# A nanobody against the helices and tail of a DUF3795 protein

A tryptophan sits on a helix of this target, offering its broad ring just one turn from a charged glutamate. The target is a DUF3795 domain-containing protein from a Candidatus Acetothermia bacterium, and the sequence may cover only one domain.

Target sequence: MDARAHVQRGPGNVRGLTQDPCNLCGKKGERRCPALDRWICSTCCGKERGRTIRCLPDCPYLLEAEARWRERRSRELQEAWAAWEKKNPELPWSYIWALGEILATFLHKNFATDAEVEQALSDLDQALSPIVIISAAPSPLGKTLSAALVPLVREGKADGEKLRQAARALGEWLSSWRIPEDNRRFVRALLGTFPPQKEEPSLIIRP

Starting nanobody: QVQLQESGGGLVQPGGSLRLSCAASGTSGRTATMGWYRQAPGKERELVASITFFGVTKYAESVEGRFTISRDNVKNTLYLQMNSLKPEDTAMYYCRDFYSNSWGQGTQVTVSS

Structure prediction before any mutation:
């Protein structure tokens, strides 16, 4: 006998209204995860973000959960970067800031963790190397970042060595900034520091 | 807080040229995407052109090929070279730093025969 047929009747017994079990832990399901297309509880949603769940960047549950954290992380980042700049005034700070802006642009459209951003910065440094380096294939975020920035260096619009220095410095600093409890600490900070810009109609990009 | 000051506006005949400048000061050394906006009487403020720190530019379709945005990251100055000016380019022009959401006071451009 089909269990679905039995639970399709009566208001108090209709399955799937609000209480399908969490696909990850079996407790009460509270939301339908857009990335998994399954019911999950709020605890598993938060805990598995960036681990077993590749959240959609526009997921309403992700955005709601991150709203206060993005603001808080942004303040923490700006304070930490001010202290870092004071101790290291020789670093190319305009390049570091601009690199953060570009990362945020991609991170608003592509879900990523702090580890993935750290890898993308390493991928960019390698892509800008004046010598051929044989290494593992770059990550998807690293490919995207390099595709945006390497042509600007080749066209003389950006100083390649300053950009490499910025990528290395930020990657090393980011490694120390990460905490196990929040695998998106830096990502949230960037998203709060560089919120999405309203898209303007009829803009023409000129290389 | 970034502070922005525009200059270079004025009265010019159709087909003429002007160069707008925008000096940025304040929390200096940190530059983000910047842009020029304009607002004609009775119209909403519209983006004319934008430029990233690395020089990637975008233009409104109405000004493509006539206007050129540029920046000098050493002087912290944003420019708009406006050529082949038309009466419909008449507006108050504003400089903006996108992420501090700072605006200048504006400079008037009037294209009139």
């Amino acid at each position: 006998m089909d269990a679905r047929a039995h639970v399709q009747r009566g208001p108090g017994n209709v399955r799937g209204l609000t209480q399908d079990p969490c696909n990850l832990c079996g407790k009460k399901g509270e939301r339908r995860c857009p990335a998994l297309d399954r019911w999950i509880c709020s605890t598993c949603c938060g805990k598995e973000r960036g681990r077993t769940i590749r959240c959609l960047p526009d997921c309403p549950y992700l955005l709601e959960a991150e709203a206060r954290w993005r603001e808080r992380r942004s303040r923490e980042l700006q304070e930490a970067w001010a202290a870092w700049e004071k101790k290291n005034p020789e670093l190319p700070w305009s390049y570091i800031w601009a690199l953060g802006e570009i990362l945020a642009t991609f991170l608003h459209k592509n879900f990523a963790t702090d580890a993935e951003v750290e890898q993308a910065l390493s991928d960019l440094d390698q892509a800008l190397s004046p010598i051929v380096i044989i290494s593992a294939a770059p990550s998807p975020l690293g490919k995207t970042l390099s595709a945006a920035l390497v042509p600007l260096v080749r066209e003389g619009k950006a100083d390649g060595e300053k950009l490499r220095q910025a990528a290395r410095a930020l990657g090393e600093w980011l490694s120390s900034w990460r905490i196990p409890e929040d695998n998106r600490r830096f990502v949230r900070a960037l998203l709060g520091t560089f919120p999405p810009q309203k898209e303007e109609p009829s803009l023409i990009i000129r290389p | 807080q970034v502070q922005l000051q525009e200059s270079g506006g004025g009265l010019v005949q159709p087909g003429g040229s002007l160069r707008l400048s925008c000096a940025a000061s304040g929390t200096s050394g940190r530059t983000a995407t910047m842009g020029w906006y304009r607002q004609a009487p009775g119209k909403e403020r519209e983006l004319v052109a934008s430029i990233t720190f690395f020089g990637v530019t975008k233009y409104a379709e109405s000004v493509e090929g006539r206007f050129t945005i540029s920046r000098d990251n050493v002087k912290n100055t944003l420019y708009l070279q406006m050529n082949s000016l038309k009466p419909e380019d008449t507006a108050m022009y504003y400089c903006r730093d996108f992420y501090s959401n700072s605006w200048g006071q504006g400079t008037q451009v009037t294209v009139s025969s």

All structures and outcomes here are computed predictions about the interface, not measurements. Residues are numbered sequentially along each chain, not by an antibody scheme. Each trial alters the parent, meaning the best design so far.

## CDR1 and the target's helices

What happens when the binder's Gly29 goes to Ala, Arg30 to Ile and Thr33 to Trp? The result is a much poorer predicted binder. In the parent, Gly29 grazes the target's Trp93 and Ser94, Arg30 forms a salt bridge with its Glu85, and Thr33 hydrogen bonds to its Glu101. The variant has no reliable pose. Trading polar groups for hydrophobic ones may hurt, but the three effects cannot be separated.

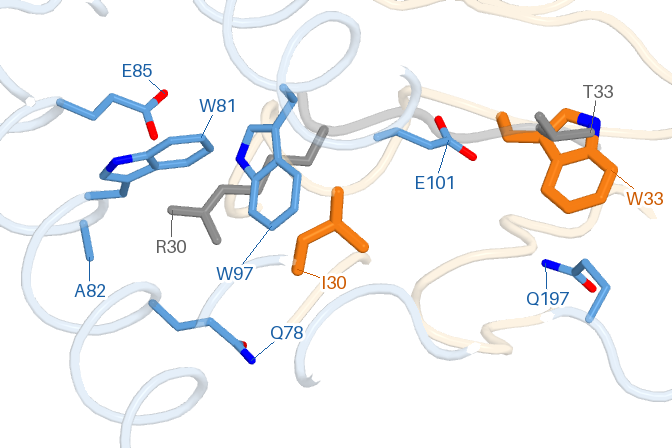
Arg30 to Ile and Thr33 to Trp near the target's Glu85, Trp97 and Glu101, with old side chains gray, new ones orange and target residues blue. Throughout, dashed lines are the polar contacts of just the one model drawn; the text follows the consensus of the predictions, so the two can differ.

How does Ala32 to Phe fare in the same loop? It too makes a far poorer predicted binder. The alanine rests against the target's Glu101, whereas with phenylalanine the nanobody cannot be placed confidently. The ring is probably too bulky for this spot.

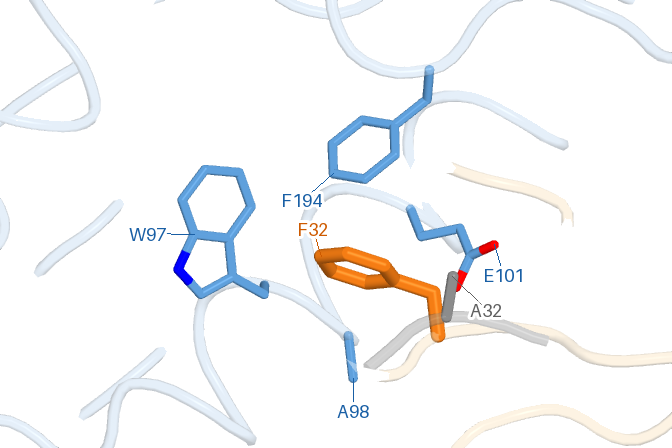
Ala32 to Phe beside the target's Trp97, Ala98, Glu101 and Phe194.

What about Arg30 to Lys, which keeps the binder's positive charge? This is a poorer predicted binder. Lysine retains the salt bridge to the target's Glu85 but loses arginine's packing on Trp97, and the binder's Thr33 loses its backbone hydrogen bond to Glu101. Arginine's flat guanidinium group may suit the tryptophan better than lysine's small amine.

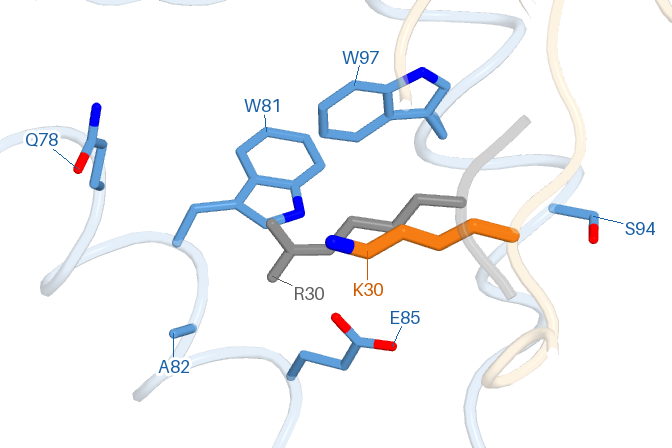
Arg30 to Lys near the target's Glu85 and Trp97.

What does Ala32 to Val do? It yields a better predicted binder and becomes the parent. Where alanine meets only the target's Glu101, valine also reaches Trp97 and Ala98. Its two extra methyl groups seem to fill spare room, outweighing the loss of the backbone hydrogen bond from the binder's Thr33.

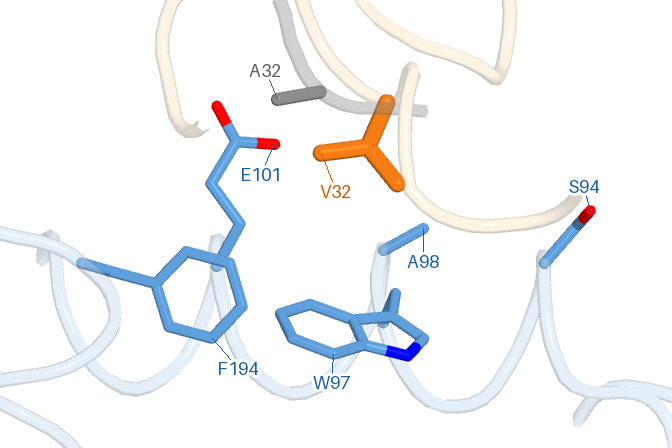
Ala32 to Val among the target's Trp97, Ala98 and Glu101.

## CDR3, CDR2 and the edge of CDR1

In the binder's CDR3, how does Phe98 to Val compare? It is about as good a predicted binder, and the parent stays. Both side chains lie against the target's Gln197, although the binder's Arg96 loses a hydrogen bond to that glutamine. The contact apparently does not require a ring.

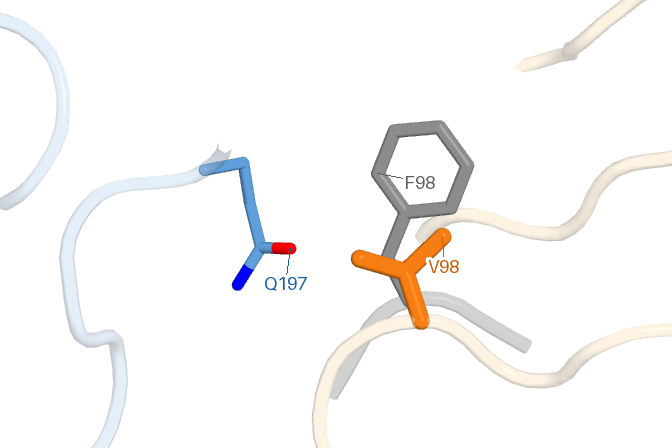
Phe98 to Val next to the target's Gln197.

And Phe53 to Tyr, in CDR2? The nanobody becomes a better predicted binder, so the tyrosine is carried forward. Either ring sits on the target's Ser94, Tyr95 and Ala98. No new hydrogen bond appears for the hydroxyl, and the contacts leave the gain unexplained.

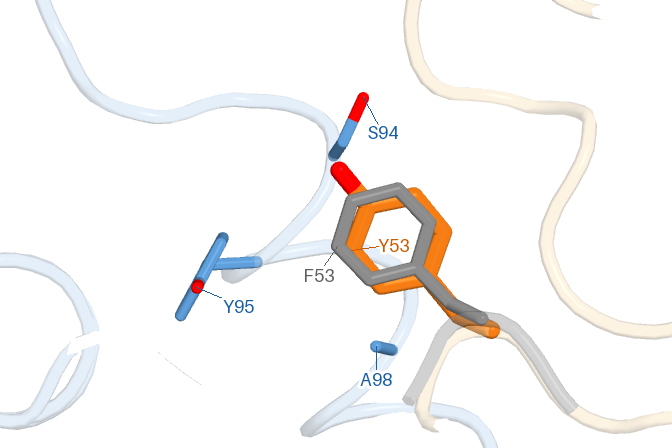
Phe53 to Tyr against the target's Ser94, Tyr95 and Ala98.

What comes of combining Gly29 to Ser, Phe98 to Val and Asn101 to Thr in the binder? Together they give a better predicted binder, and all three enter the parent. Unlike glycine, which only brushes the target, Ser29 hydrogen bonds to its Glu85 and packs against its Trp93. Val98 stays on the target's Gln197, while binder position 101 has no steady contact before or after. The binder's Thr33 also regains its backbone bond, and Val32 now lies on the target's Glu101 and Phe194. Serine is a plausible contributor, but no trial isolates it.

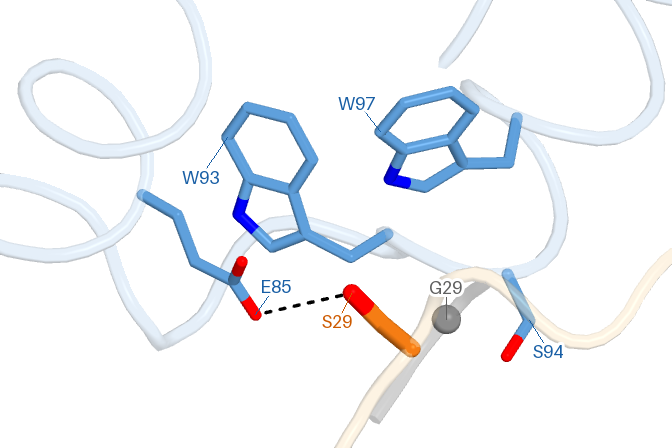
Gly29 to Ser near the target's Glu85, Trp93 and Trp97.

## Around the target's Glu101 and tail

How does the binder respond to Val32 to Asn? It becomes a much poorer predicted binder. Asparagine gains a hydrogen bond to the target's Trp97 but gives up valine's packing on Glu101 and Phe194. The binder's Ser29 also loses its bond to Glu85, and Arg30 leaves Trp97. A polar amide seems ill suited here and may unsettle the loop.

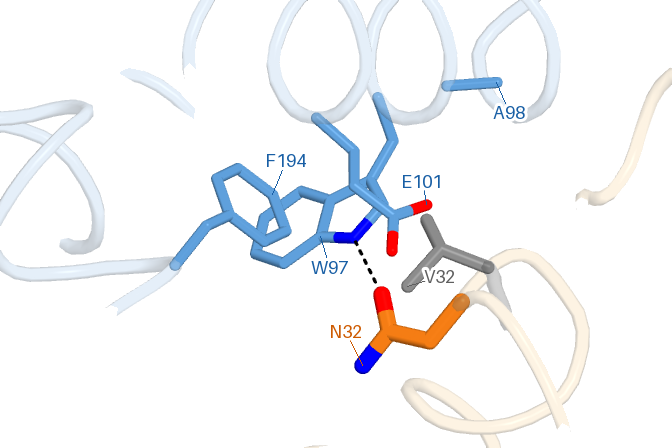
Val32 to Asn among the target's Trp97, Glu101 and Phe194.

What is the effect of Lys58 to Ile in CDR2? A poorer predicted binder results. In this parent the lysine scarcely reaches the target's Leu203, while isoleucine packs against both Leu203 and Ile205 in the tail. That pairing looks favorable, so the contacts do not account for the decline.

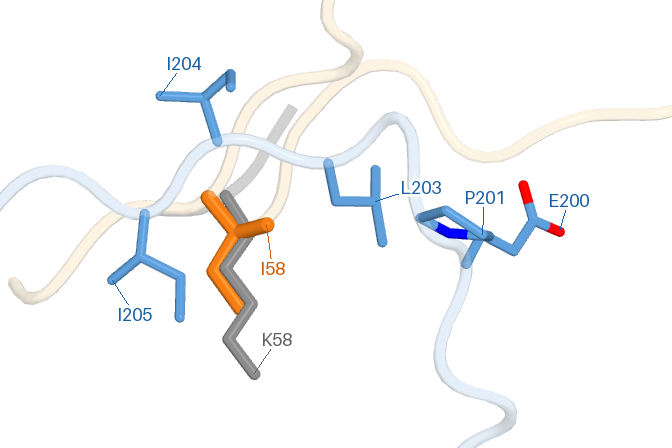
Lys58 to Ile beside the target's Leu203 and Ile205.

Back in CDR1, what follows from Thr33 to Leu? The variant is a comparable predicted binder and is not kept. Threonine's two hydrogen bonds to the target's Glu101 give way to a glancing touch. Meanwhile the binder's Arg30 bonds to the target's Gln78 and Val32 reaches its Ala98, which may compensate.

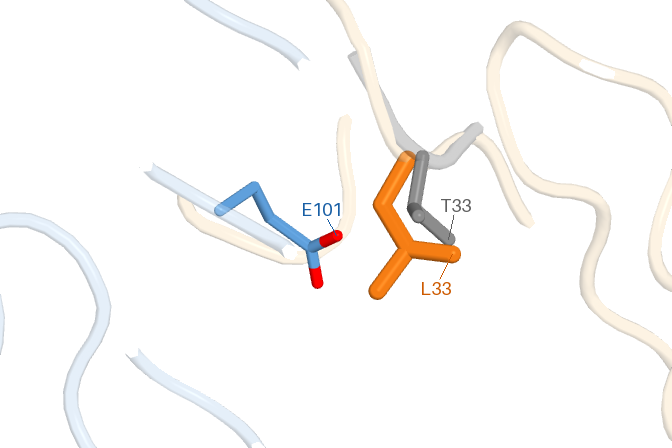
Thr33 to Leu next to the target's Glu101.

Does Val32 to Leu make a difference? Hardly: it is an equally good predicted binder, and valine stays. Leucine keeps the contact with the target's Phe194 and drops the one with Glu101, while the binder's Arg30 bonds to Gln78. There appears to be room for a slightly longer aliphatic side chain.

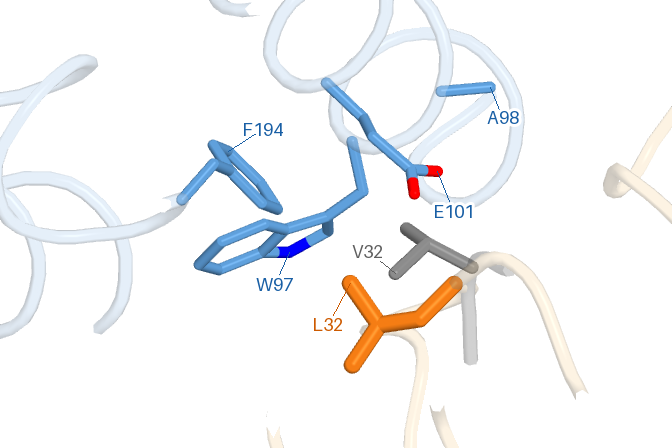
Val32 to Leu near the target's Glu101 and Phe194.

## The binder's aromatic residues and their neighbors

Where do Tyr53 to Phe, Tyr59 to Leu and Tyr99 to Met lead? They produce a poorer predicted binder. Phe53 keeps the same contacts, but Leu59 abandons the target's Arg206 and merely skims Leu203. The parent's Tyr99 hydrogen bonds to the target's Glu101 and packs on Glu101, Phe194, Pro195 and Gln197. Methionine loses the bond and lies against Trp97, Thr193 and Phe194. Any of the three could contribute, including the reversal of the earlier gain at position 53.

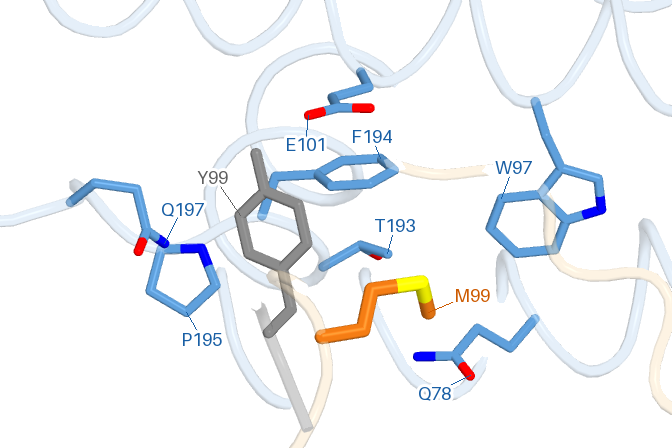
Tyr99 to Met among the target's Trp97, Glu101, Thr193 and Phe194.

What about Tyr53 to Leu alone? This is a similar predicted binder, so the parent stands. Leucine holds the target's Ser94 and Tyr95 but not Ala98, which the binder's Val32 picks up. Arg30 gains a bond to the target's Gln78, and Thr33 loses its backbone bond. A ring seems optional at position 53.

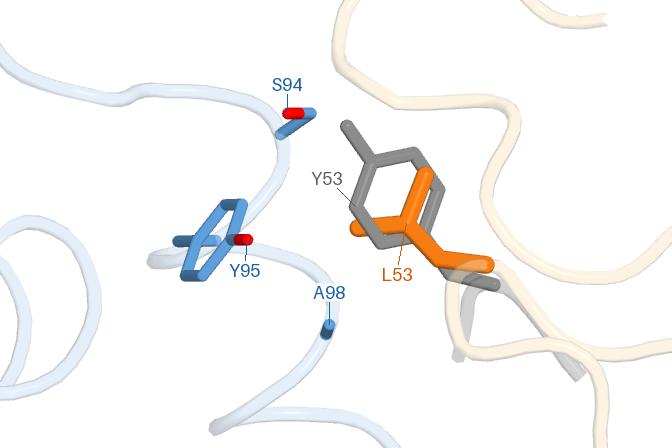
Tyr53 to Leu by the target's Ser94, Tyr95 and Ala98.

How do Val32 to Ile, Val56 to Met and Tyr99 to Phe work together? They make a far poorer predicted binder. Ile32 leaves the target's Phe194 and touches Ser94, Trp97, Ala98 and Glu101, while Met56 loses valine's faint contact with Leu152. Phe99 preserves tyrosine's packing but has no hydroxyl for the target's Glu101, which also loses its backbone bond from Thr33. New bonds to the target's Gln78 and Arg206 do not rescue the design. Leaving the glutamate short of partners may be costly, though no single replacement can be blamed.

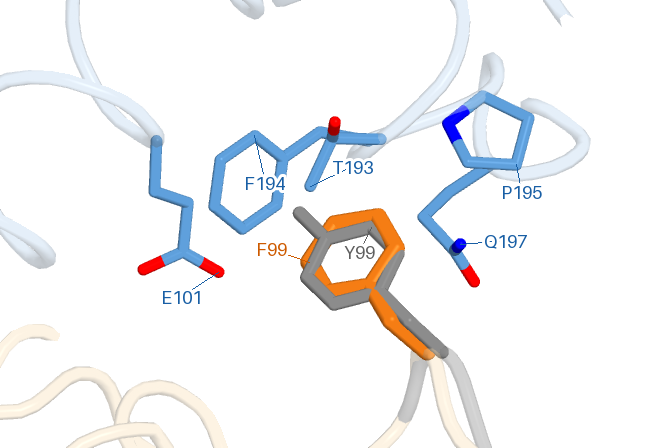
Tyr99 to Phe near the target's Glu101, Phe194, Pro195 and Gln197.

What if the binder takes Ser29 to Thr, Tyr59 to Lys and Tyr99 to Gly? The outcome is a much poorer predicted binder. Thr29 stays on the target's Trp93 but hydrogen bonds to Trp97 in place of Glu85. Neither Lys59 nor Gly99 holds a steady contact, so the tyrosines' packing on the target's Arg206 and around Phe194 disappears. Losing both rings is a likely cause, although the threonine may also matter.

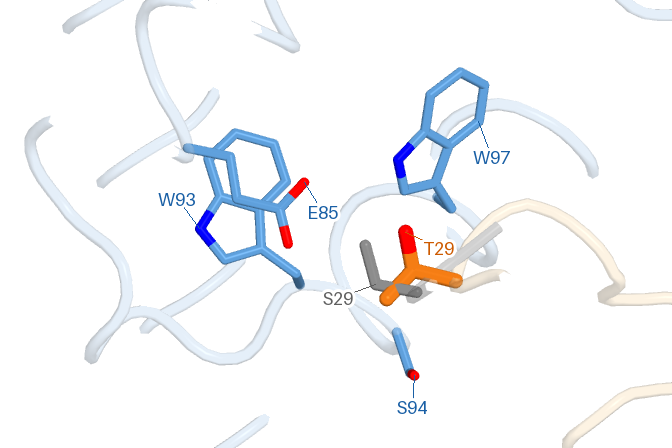
Ser29 to Thr near the target's Glu85, Trp93 and Trp97.

Within CDR2, what do Phe54 to Leu, Lys58 to Leu and Tyr59 to Phe bring? They give a far poorer predicted binder, with a shifted pose. Phe54 nestles among the target's Tyr95, Ala98, Ile102, Leu149, Leu152 and Ala158, whereas leucine reaches only the first two. Leu58 brushes Gln197 instead of Leu203, and Phe59 loses Arg206. The binder's Ser29 also releases the target's Glu85. An underfilled hydrophobic pocket could explain the shift, but the other replacements may share responsibility.

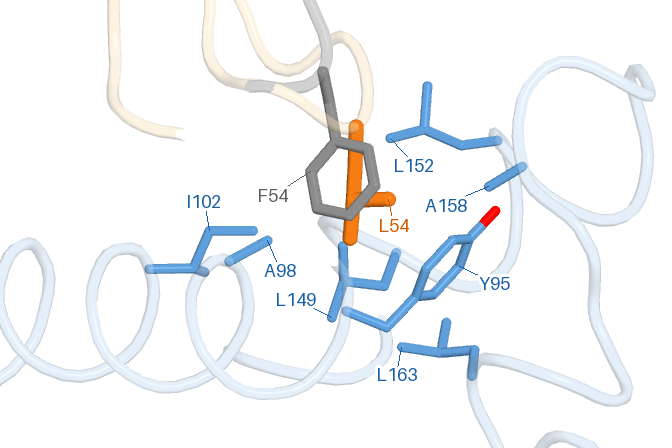
Phe54 to Leu among the target's Tyr95, Ala98, Ile102, Leu149, Leu152 and Ala158.

## The interface as a whole

The best design carries Gly29 to Ser, Ala32 to Val, Phe53 to Tyr, Phe98 to Val and Asn101 to Thr. It is a far better predicted binder than the starting nanobody, with a confidently modelled interface.

Its sequence: QVQLQESGGGLVQPGGSLRLSCAASGTSSRTVTMGWYRQAPGKERELVASITYFGVTKYAESVEGRFTISRDNVKNTLYLQMNSLKPEDTAMYYCRDVYSTSWGQGTQVTVSS

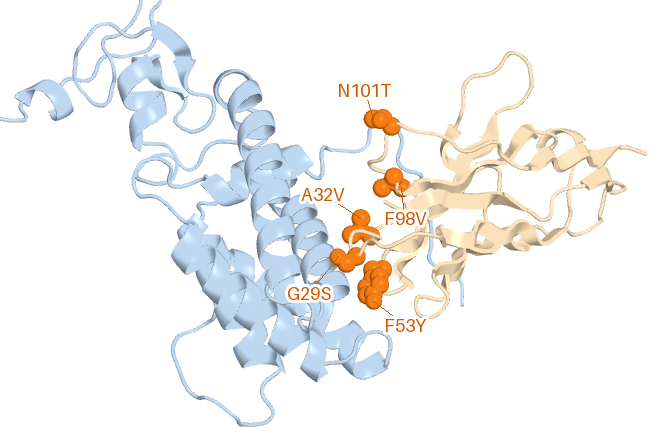
The whole final complex, with the target pale blue, the binder pale orange and side chains that differ from the start as orange spheres.

The predictions favor a modest aliphatic side chain, valine or leucine, at binder position 32, and arginine over lysine at 30, against the target's Trp97. Ser29 offers a hydroxyl to the target's Glu85. Tyrosine outdoes phenylalanine at 53, while leucine is tolerated at 33 and 53, and valine at 98.

They also favor keeping the binder's Phe54 in the hydrophobic pocket, Tyr99 between the target's Glu101 and Phe194, and Tyr59 on the target's Arg206, which forms a salt bridge with framework Glu64. The evidence for those three rings comes only from combined replacements. The choices to avoid are phenylalanine or asparagine at 32, isoleucine at 58, and stripping several polar or aromatic contacts at once.